Researcher: A phenylalanine stands out on a helix of this target, beside a proline and an isoleucine, with lysines close by. The protein is a DUF4411 family member from a Candidatus Lokiarchaeota archaeon, possibly a single domain of it, and the design is an 80-residue minibinder.

The target sequence is: MAIQSRLVSIYPNAKYSFDTNVYITIWRDYYPPDRFKKLYNDLEDLINRGIILSTFPVKIELKKQRDKIFDFFNRFQKLFIEPQKEEQGIVERLVNHPDLPNWGAGDSEKHYADPYIVALAKVYNLKVVTYESGRGHNKICRACEVLNVECWKFIDFLREEDLIY

The starting binder is: MREERRRLVLRFYDLLTELLIEFKGIGDPELLDERDDAFERGYNALRDASNTVSLEEAVKEFEKDVKRLVKRAREARRRQ

Predicted complex (target, then binder):
Amino acid sequence: MAIQSRLVSIYPNAKYSFDTNVYITIWRDYYPPDRFKKLYNDLEDLINRGIILSTFPVKIELKKQRDKIFDFFNRFQKLFIEPQKEEQGIVERLVNHPDLPNWGAGDSEKHYADPYIVALAKVYNLKVVTYESGRGHNKICRACEVLNVECWKFIDFLREEDLIY
Amino acid sequence: MREERRRLVLRFYDLLTELLIEFKGIGDPELLDERDDAFERGYNALRDASNTVSLEEAVKEFEKDVKRLVKRAREARRRQ
């Protein structure tokens, strides 16, 4: 019996694993909330419906920003997902993966949430959403490629959800 | 070197996952805040580590926090 054939998961509506940089980049650079209130209302609706998830380490990365981004998103009880044993296994695969030799180096790359972002998506069959581009050894989309997880840019998410601003 | 850093980072992730699993069902808000604070301290120390010695120190300090908090979570669970 394959695990995939039993994916009525504890997150039945989930579609996306959001990377930390999505929250930061949309808030600061492209869609500031005072000018794009509809976007944040739509994000709130999707979060409350369980469609957008983020792994718990993303919560802590947002907390370090010391601005209103964390205050806004921490209000949503369903958003930040605590890892389980299945996710731990995927994290170990990523850190040990021969095609990702720099993952787990513990240097100044500061991307320690990334294995959990990808693991959440792999376990629950979600799409990773990120603003980061490129396929370097430390890039989240490279890890997604290695594990056959879809890696979408924020614009791809907007198109899929038919969101216009 | 790179392999030792990898083992230390894996140890940190093992400790984090253990901490979060052991805290399932814990409703005490002060204890949950302490869990989140311990992870934040550990994450910052891991991120700020500039060499294998400081990385090892970060992981050891996080391990102490995890062991203490897991013990407290288990005690709290027995009282629920």
């Amino acid at each position: 019996m394959a695990i995939q054939s039993r994916l009525v998961s504890i997150y039945p509506n989930a579609k996306y694993s959001f990377d930390t940089n999505v929250y930061i980049t949309i808030w600061r650079d492209y869609y500031p909330p005072d000018r794009f209130k509809k976007l944040y209302n739509d994000l709130e609706d999707l979060i409350n419906r369980g469609i957008i998830l983020s792994t718990f380490p993303v919560k802590i990365e947002l907390k370090k920003q010391r601005d209103k981004i964390f205050d806004f998103f921490n209000r949503f009880q369903k958003l930040f997902i605590e890892p389980q044993k299945e996710e731990q296994g995927i994290v170990e695969r990523l850190v040990n993966h021969p095609d990702l030799p720099n993952w787990g180096a513990g240097d100044s790359e500061k991307h320690y949430a990334d294995p959990y972002i990808v693991a959440l998506a792999k376990v629950y069959n979600l799409k990773v959403v990120t603003y980061e581009s490129g396929r370097g050894h430390n890039k989240i989309c490279r890890a997604c490629e290695v594990l056959n997880v879809e890696c979408w840019k924020f614009i791809d998410f907007l198109r899929e959800e038919d969101l216009i601003y | 070197m790179r392999e030792e850093r990898r083992r230390l980072v894996l140890r940190f992730y093992d400790l984090l996952t253990e901490l979060l699993i052991e805290f399932k069902g814990i409703g005490d808000p002060e204890l949950l805040d302490e869990r989140d604070d311990a992870f934040e301290r550990g994450y910052n120390a891991l991120r700020d580590a500039s060499n294998t010695v400081s990385l090892e120190e970060a992981v050891k300090e996080f391990e102490k926090d995890v062991k203490r908090l897991v013990k407290r979570a288990r005690e709290a669970r027995r009282r629920q």

How do they meet?

Modeller: All structures here are modelled, so every effect on binding is computed rather than measured. The binder's first helix lies along target Gln88, Glu92, Val95 and Tyr116. Its second covers that phenylalanine, Phe56, along with Pro57 and Ile60, and faces Lys59, Lys63 and Lys64. Both reach target Tyr112. Each variant is built on the running best and compared with it.

Researcher: What does p.Phe39Trp do in the binder's second helix?

Modeller: Predicted affinity decreases sharply. Binder Phe39 rests against target Phe56, Pro57 and Ile60, whereas the tryptophan variant cannot be placed reliably on the target. Both side chains are aromatic, so the larger ring may simply not fit.

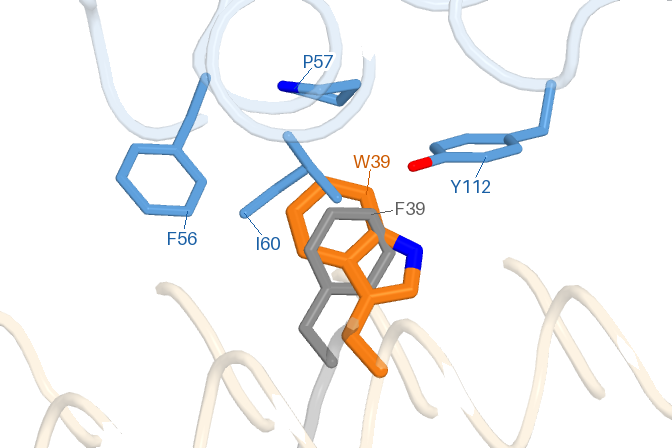
The site of p.Phe39Trp near target Phe56, Pro57 and Ile60, with the old side chain gray, the new one orange and target residues blue. Here and below, any dashes link polar atoms that lie close in one sampled model; the description keeps to bonds found in a majority of the models.

Researcher: And p.Val9Ser, in the first helix?

Modeller: It is predicted to be harmful. The valine nestles against target Gly104 and Tyr112. Serine gives up that packing for a hydrogen bond to the Gly104 backbone, which apparently does not repay the lost nonpolar contact.

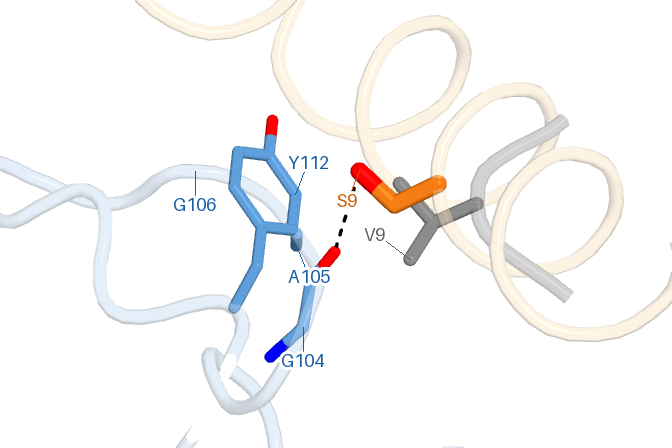
Binder p.Val9Ser beside target Gly104, Ala105 and Tyr112.

Researcher: How does p.Arg35Asn fare?

Modeller: Predicted affinity is lower. Arg35, in the binder's second helix, forms a salt bridge with target Glu82, while the short, neutral asparagine makes no lasting contact. Binder Thr17 also loses its hydrogen bond to target Gln88, and binder Asp37 its bridge to Lys63. The arginine probably helps hold the wider interface in position.

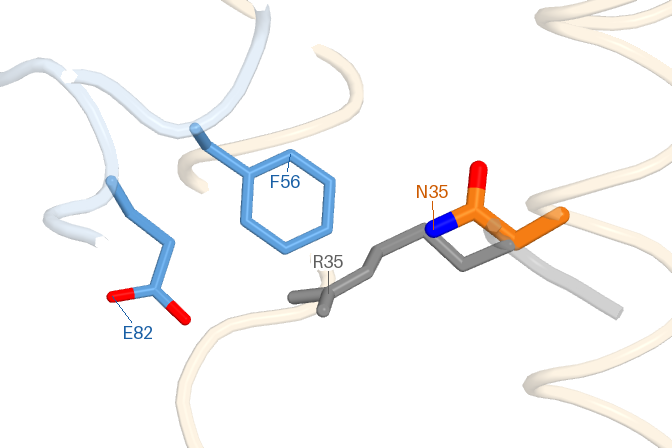
Binder p.Arg35Asn with target Phe56 and Glu82.

Researcher: What about p.Asp14Arg, in the first helix?

Modeller: Predicted affinity increases greatly, and this becomes the running best. The aspartate hydrogen-bonds to target Gln88 but sits near Glu92, another negative charge. Arginine lies against Glu92 and forms a salt bridge with it. Turning repulsion into attraction seems to outweigh the lost hydrogen bond.

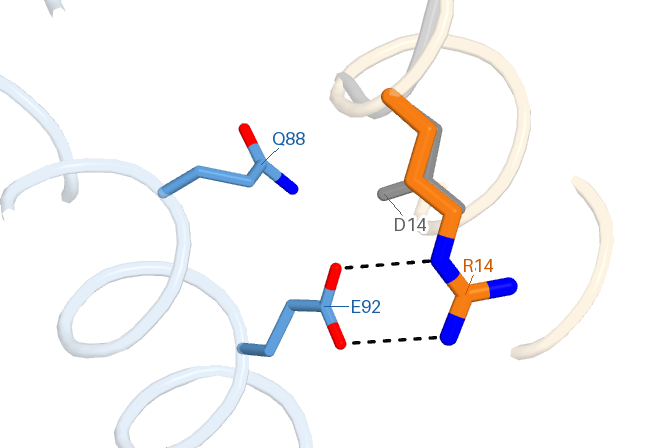
Binder p.Asp14Arg next to target Gln88 and Glu92.

Researcher: With Arg14 in place, what comes of p.Arg6His?

Modeller: The calculation strongly disfavors it. Binder Arg6, early in the first helix, leans on target Val95. Histidine keeps that contact and adds a hydrogen bond to the Val95 backbone, so the local contacts do not explain the drop. In the binder's other helix, however, Asp36 leaves target Phe56, Glu40 loses its bridge to Lys63, and Tyr43 its hydrogen bond to Glu61. The whole binder may sit differently.

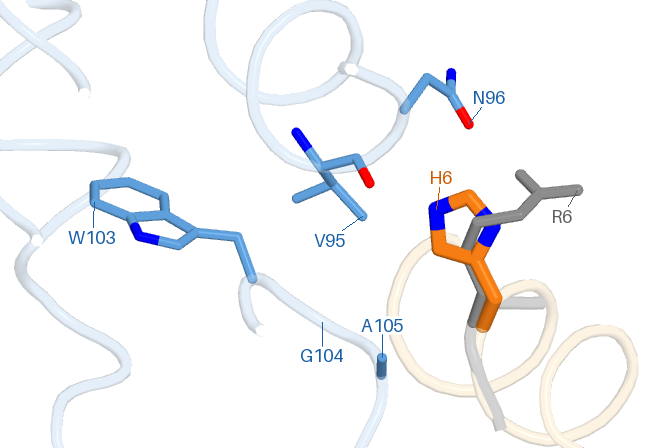
Binder p.Arg6His near target Val95, Asn96 and Trp103.

Researcher: And p.Leu10His, one turn along?

Modeller: That is predicted to be very damaging. The leucine covers target Glu92 and Val95; histidine touches both, plus Asn96. Binder Leu20 and Lys24 gain contacts, but Arg14 no longer lies against target Glu92, Thr17 loses its hydrogen bond to Gln88, and Asp36 leaves Phe56. A rigid, polar ring probably suits Val95 less well than leucine and disturbs its neighbours.

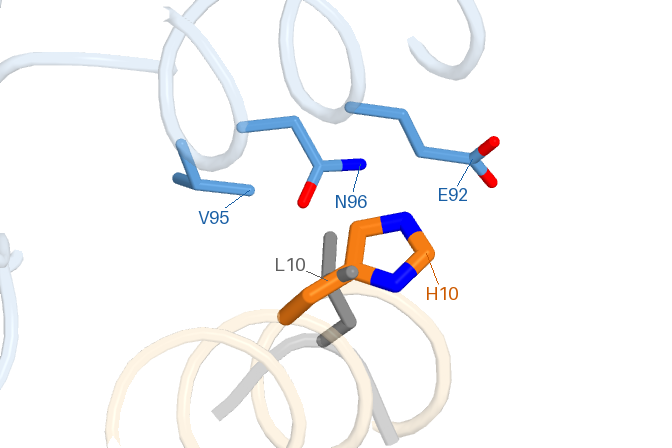
Binder p.Leu10His with target Glu92, Val95 and Asn96.

Researcher: What happens with p.Tyr43Thr + p.Leu46Ala + p.Arg47Glu, all in the second helix?

Modeller: The set is predicted to be advantageous, and all three join the running best. Binder Tyr43 touches target Glu61, Lys64 and Tyr112, with hydrogen bonds to Glu61 and the Lys110 backbone. Threonine keeps the Tyr112 contact and hydrogen-bonds to Lys64. Alanine at 46 gives up leucine's contact with Tyr112. At 47, an arginine close to the positive Lys64 becomes a glutamate that bridges to it and touches Lys110 and Tyr112. The first helix gains some packing too, while binder Asp36 leaves target Phe56. The charge reversal is a plausible contributor, but no single mutation can take the credit.

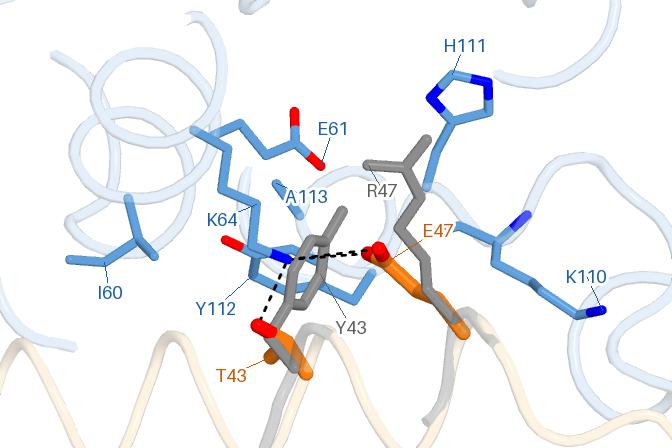
Binder p.Tyr43Thr and p.Arg47Glu among target Glu61, Lys64, Lys110 and Tyr112.

Researcher: From there, what about p.Phe39Leu + p.Thr43Asp + p.Ala46Leu?

Modeller: Together they are predicted to be tolerated, with no clear change, so the running best stays. Leu39 keeps target Phe56 and Ile60 but misses Pro57 and Tyr112, which the phenylalanine reaches. Asp43 replaces a hydrogen bond to Lys64 with a salt bridge, but lies near the negative Glu61. Leu46 only grazes Tyr112, and binder Arg35 loses its bridge to Glu82. Gains and losses may cancel.

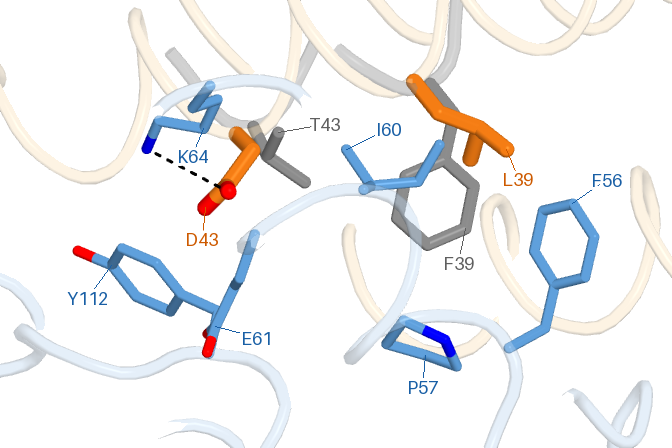
Binder p.Phe39Leu and p.Thr43Asp facing target Phe56, Ile60, Glu61 and Lys64.

Researcher: Does p.Gly27Glu matter?

Modeller: Predicted affinity is essentially unchanged, and the mutation is not kept. Position 27 lies in a binder loop, where neither residue engages the target consistently. Binder Asn44 picks up packing against target Lys64, to no evident benefit.

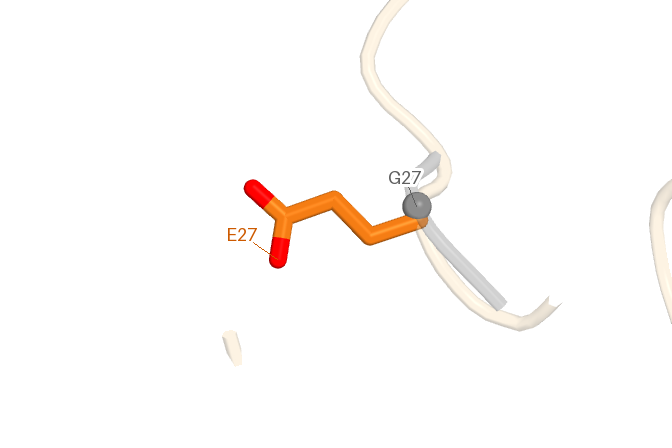
Binder p.Gly27Glu, with no target residue close enough to draw.

Researcher: What does p.Phe39Lys give?

Modeller: Predicted affinity is far lower. The phenylalanine's contacts with target Phe56, Pro57, Ile60 and Tyr112 give way to an arrangement too uncertain to interpret. Burying a charge in that nonpolar patch is likely costly. With the tryptophan and leucine variants, this suggests that position 39 needs a hydrophobic side chain of limited size.

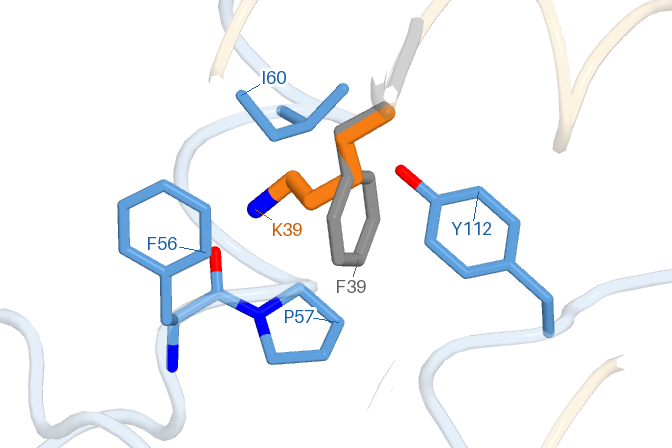
Binder p.Phe39Lys laid onto the earlier design's pose, by target Phe56, Pro57, Ile60 and Tyr112.

Researcher: And p.Asp36Asn, in the same helix?

Modeller: It is disfavored by the calculation. Asparagine retains the contact with target Ile60 but loses the salt bridge to Lys59. Binder Arg35 is no longer close to that lysine, yet relief from the like charge does not compensate. As the two side chains have nearly the same shape, the negative charge is probably what counts.

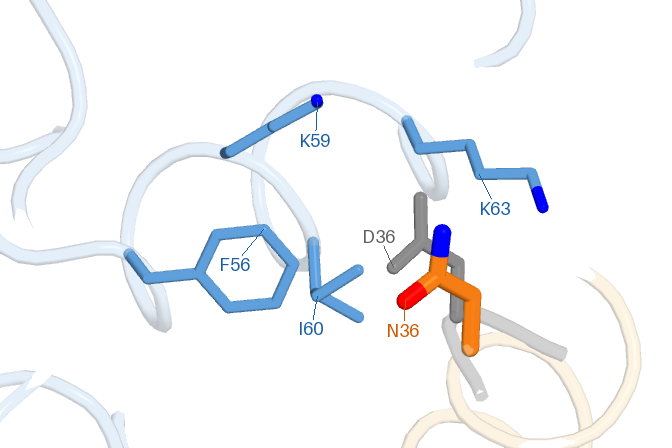
Binder p.Asp36Asn beside target Lys59, Ile60 and Lys63.

Researcher: What about p.Arg2Phe, at the start of the first helix?

Modeller: It is predicted to be harmless but no gain, so Arg2 stays. The arginine has no persistent target partner, while phenylalanine touches target Ala105. A small contact at the rim appears to be worth little.

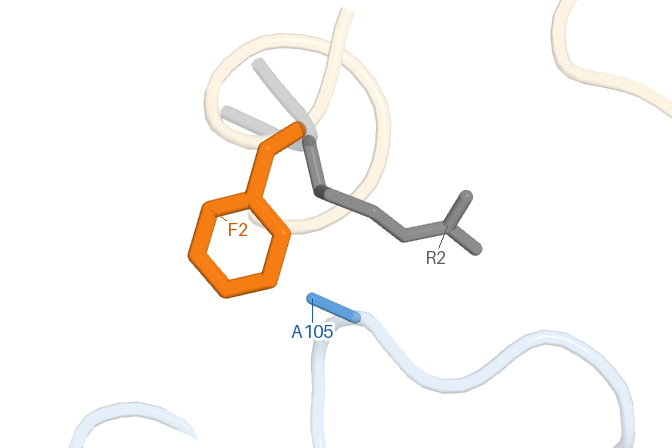
Binder p.Arg2Phe near target Ala105.

Researcher: How does p.Arg2Lys + p.Arg14Ile + p.Leu16Tyr compare?

Modeller: Predicted affinity decreases. Lys2, like the arginine, stays clear of the target. Ile14 merely brushes target Gln88 and Glu92, giving up the salt bridge. Tyr16 keeps leucine's contact with Tyr116 and reaches Pro57, which binder Phe39 no longer touches. Binder Asp36 switches from Lys59 to Lys63, and Asp37 loses its bridge there. Losing Arg14 is a reasonable suspect, given its earlier effect, but crowding by Tyr16 could also contribute.

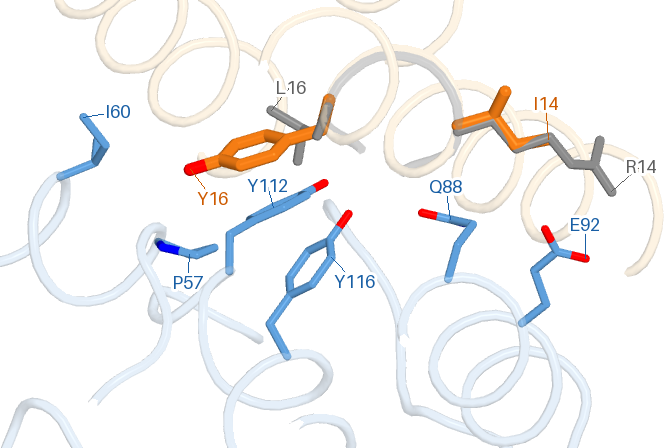
Binder p.Leu16Tyr and p.Arg14Ile with target Pro57, Gln88, Glu92 and Tyr116.

Researcher: And p.Arg6Glu?

Modeller: The calculation disfavors it. In the running best, Arg6 hydrogen-bonds to the backbone of target Val95. Glutamate cannot donate such a bond and only skims Asn96. Binder Arg5 leaves target Ala105 and Leu10 leaves Val95 and Asn96, although Asp36 gains a bridge to Lys63. Since histidine makes the backbone bond and is also disfavored, arginine's length or charge may matter beyond that bond.

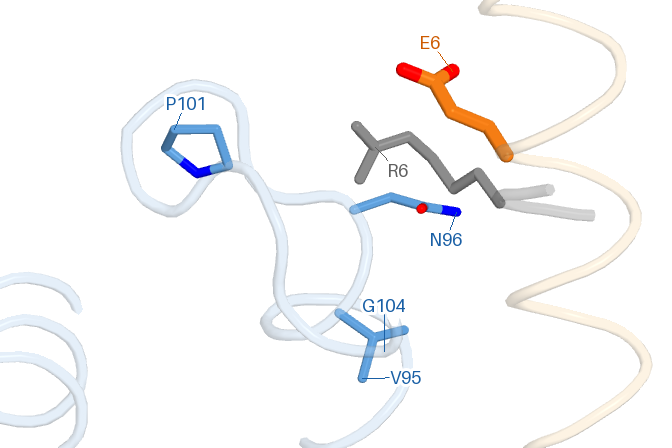
Binder p.Arg6Glu near target Val95, Asn96 and Pro101.

Researcher: What is the effect of p.Tyr13Thr, midway along the first helix?

Modeller: It is predicted to be helpful and enters the running best. The tyrosine spans target Val91, Val95, Tyr112, Pro115 and Tyr116, and hydrogen-bonds to the Tyr112 backbone. Threonine keeps Val91 and Tyr116, including the bond from its own backbone to Tyr116, and adds a hydrogen bond to Gln88. Binder Arg2, Arg6 and Asp36 gain contacts with target Ala105, Asn96 and Phe56 respectively, while Thr43 leaves Tyr112. The smaller side chain may let the helices settle more comfortably.

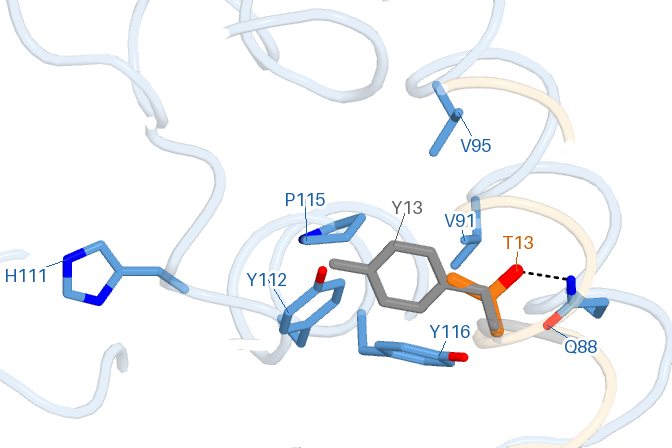
Binder p.Tyr13Thr among target Gln88, Val91, Tyr112 and Tyr116.

Researcher: What does p.Glu40Asp do in the second helix?

Modeller: Predicted affinity is lower. The glutamate lies against target Ile60 and Lys64 and bridges to Lys63 and Arg66. Aspartate keeps Ile60 but pairs with Lys64 instead, while binder Asn44 loses its packing against that lysine and Glu47 its salt bridge. The shorter acid seems unable to reach its former partners and competes for one already occupied.

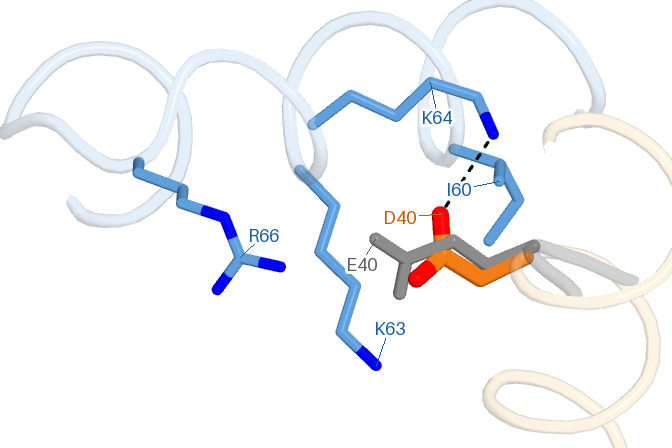
Binder p.Glu40Asp facing target Ile60, Lys63, Lys64 and Arg66.

Researcher: Which design comes out best overall?

Modeller: The one carrying p.Tyr13Thr + p.Asp14Arg + p.Tyr43Thr + p.Leu46Ala + p.Arg47Glu. Its predicted affinity is far higher than the starting binder's, and its interface is modelled with confidence.

Its sequence is: MREERRRLVLRFTRLLTELLIEFKGIGDPELLDERDDAFERGTNAAEDASNTVSLEEAVKEFEKDVKRLVKRAREARRRQ

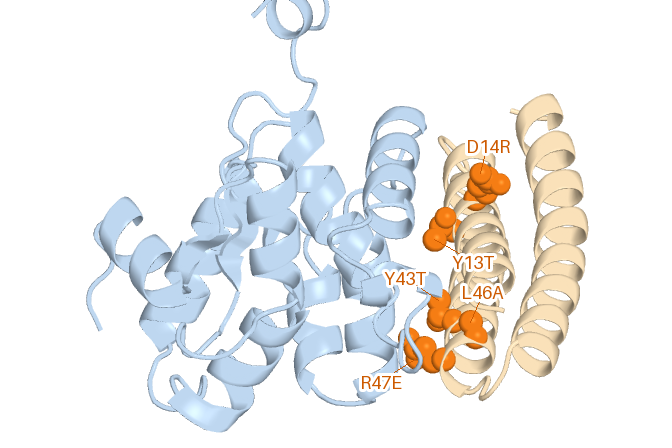
The whole final complex, with the target pale blue, the binder pale orange and side chains that differ from the start as orange spheres.

Researcher: So what does this target want from a binder?

Modeller: The predictions favor nonpolar contacts flanked by matched charges. Binder Phe39 suits target Phe56, Pro57 and Ile60, with leucine tolerated there within a combination. Val9 and Leu10 suit the region around target Val95, and a small polar Thr13 suits Gln88 and Tyr116. Arginine is favored at binder 14 opposite Glu92, at 35 opposite Glu82, and at 6 beside Val95. The target's basic stretch favors acids: Asp36 for Lys59, the longer Glu40 for Lys63 and Arg66, and probably Glu47 for Lys64, though that is seen only alongside Thr43 and Ala46.

The predictions argue against tryptophan or lysine at binder 39, serine at 9, histidine at 6 or 10, an acid at 6 or 14, and neutralizing or shortening the salt-bridging side chains at 35, 36 and 40. They show little to gain from the substitutions at 2 and 27.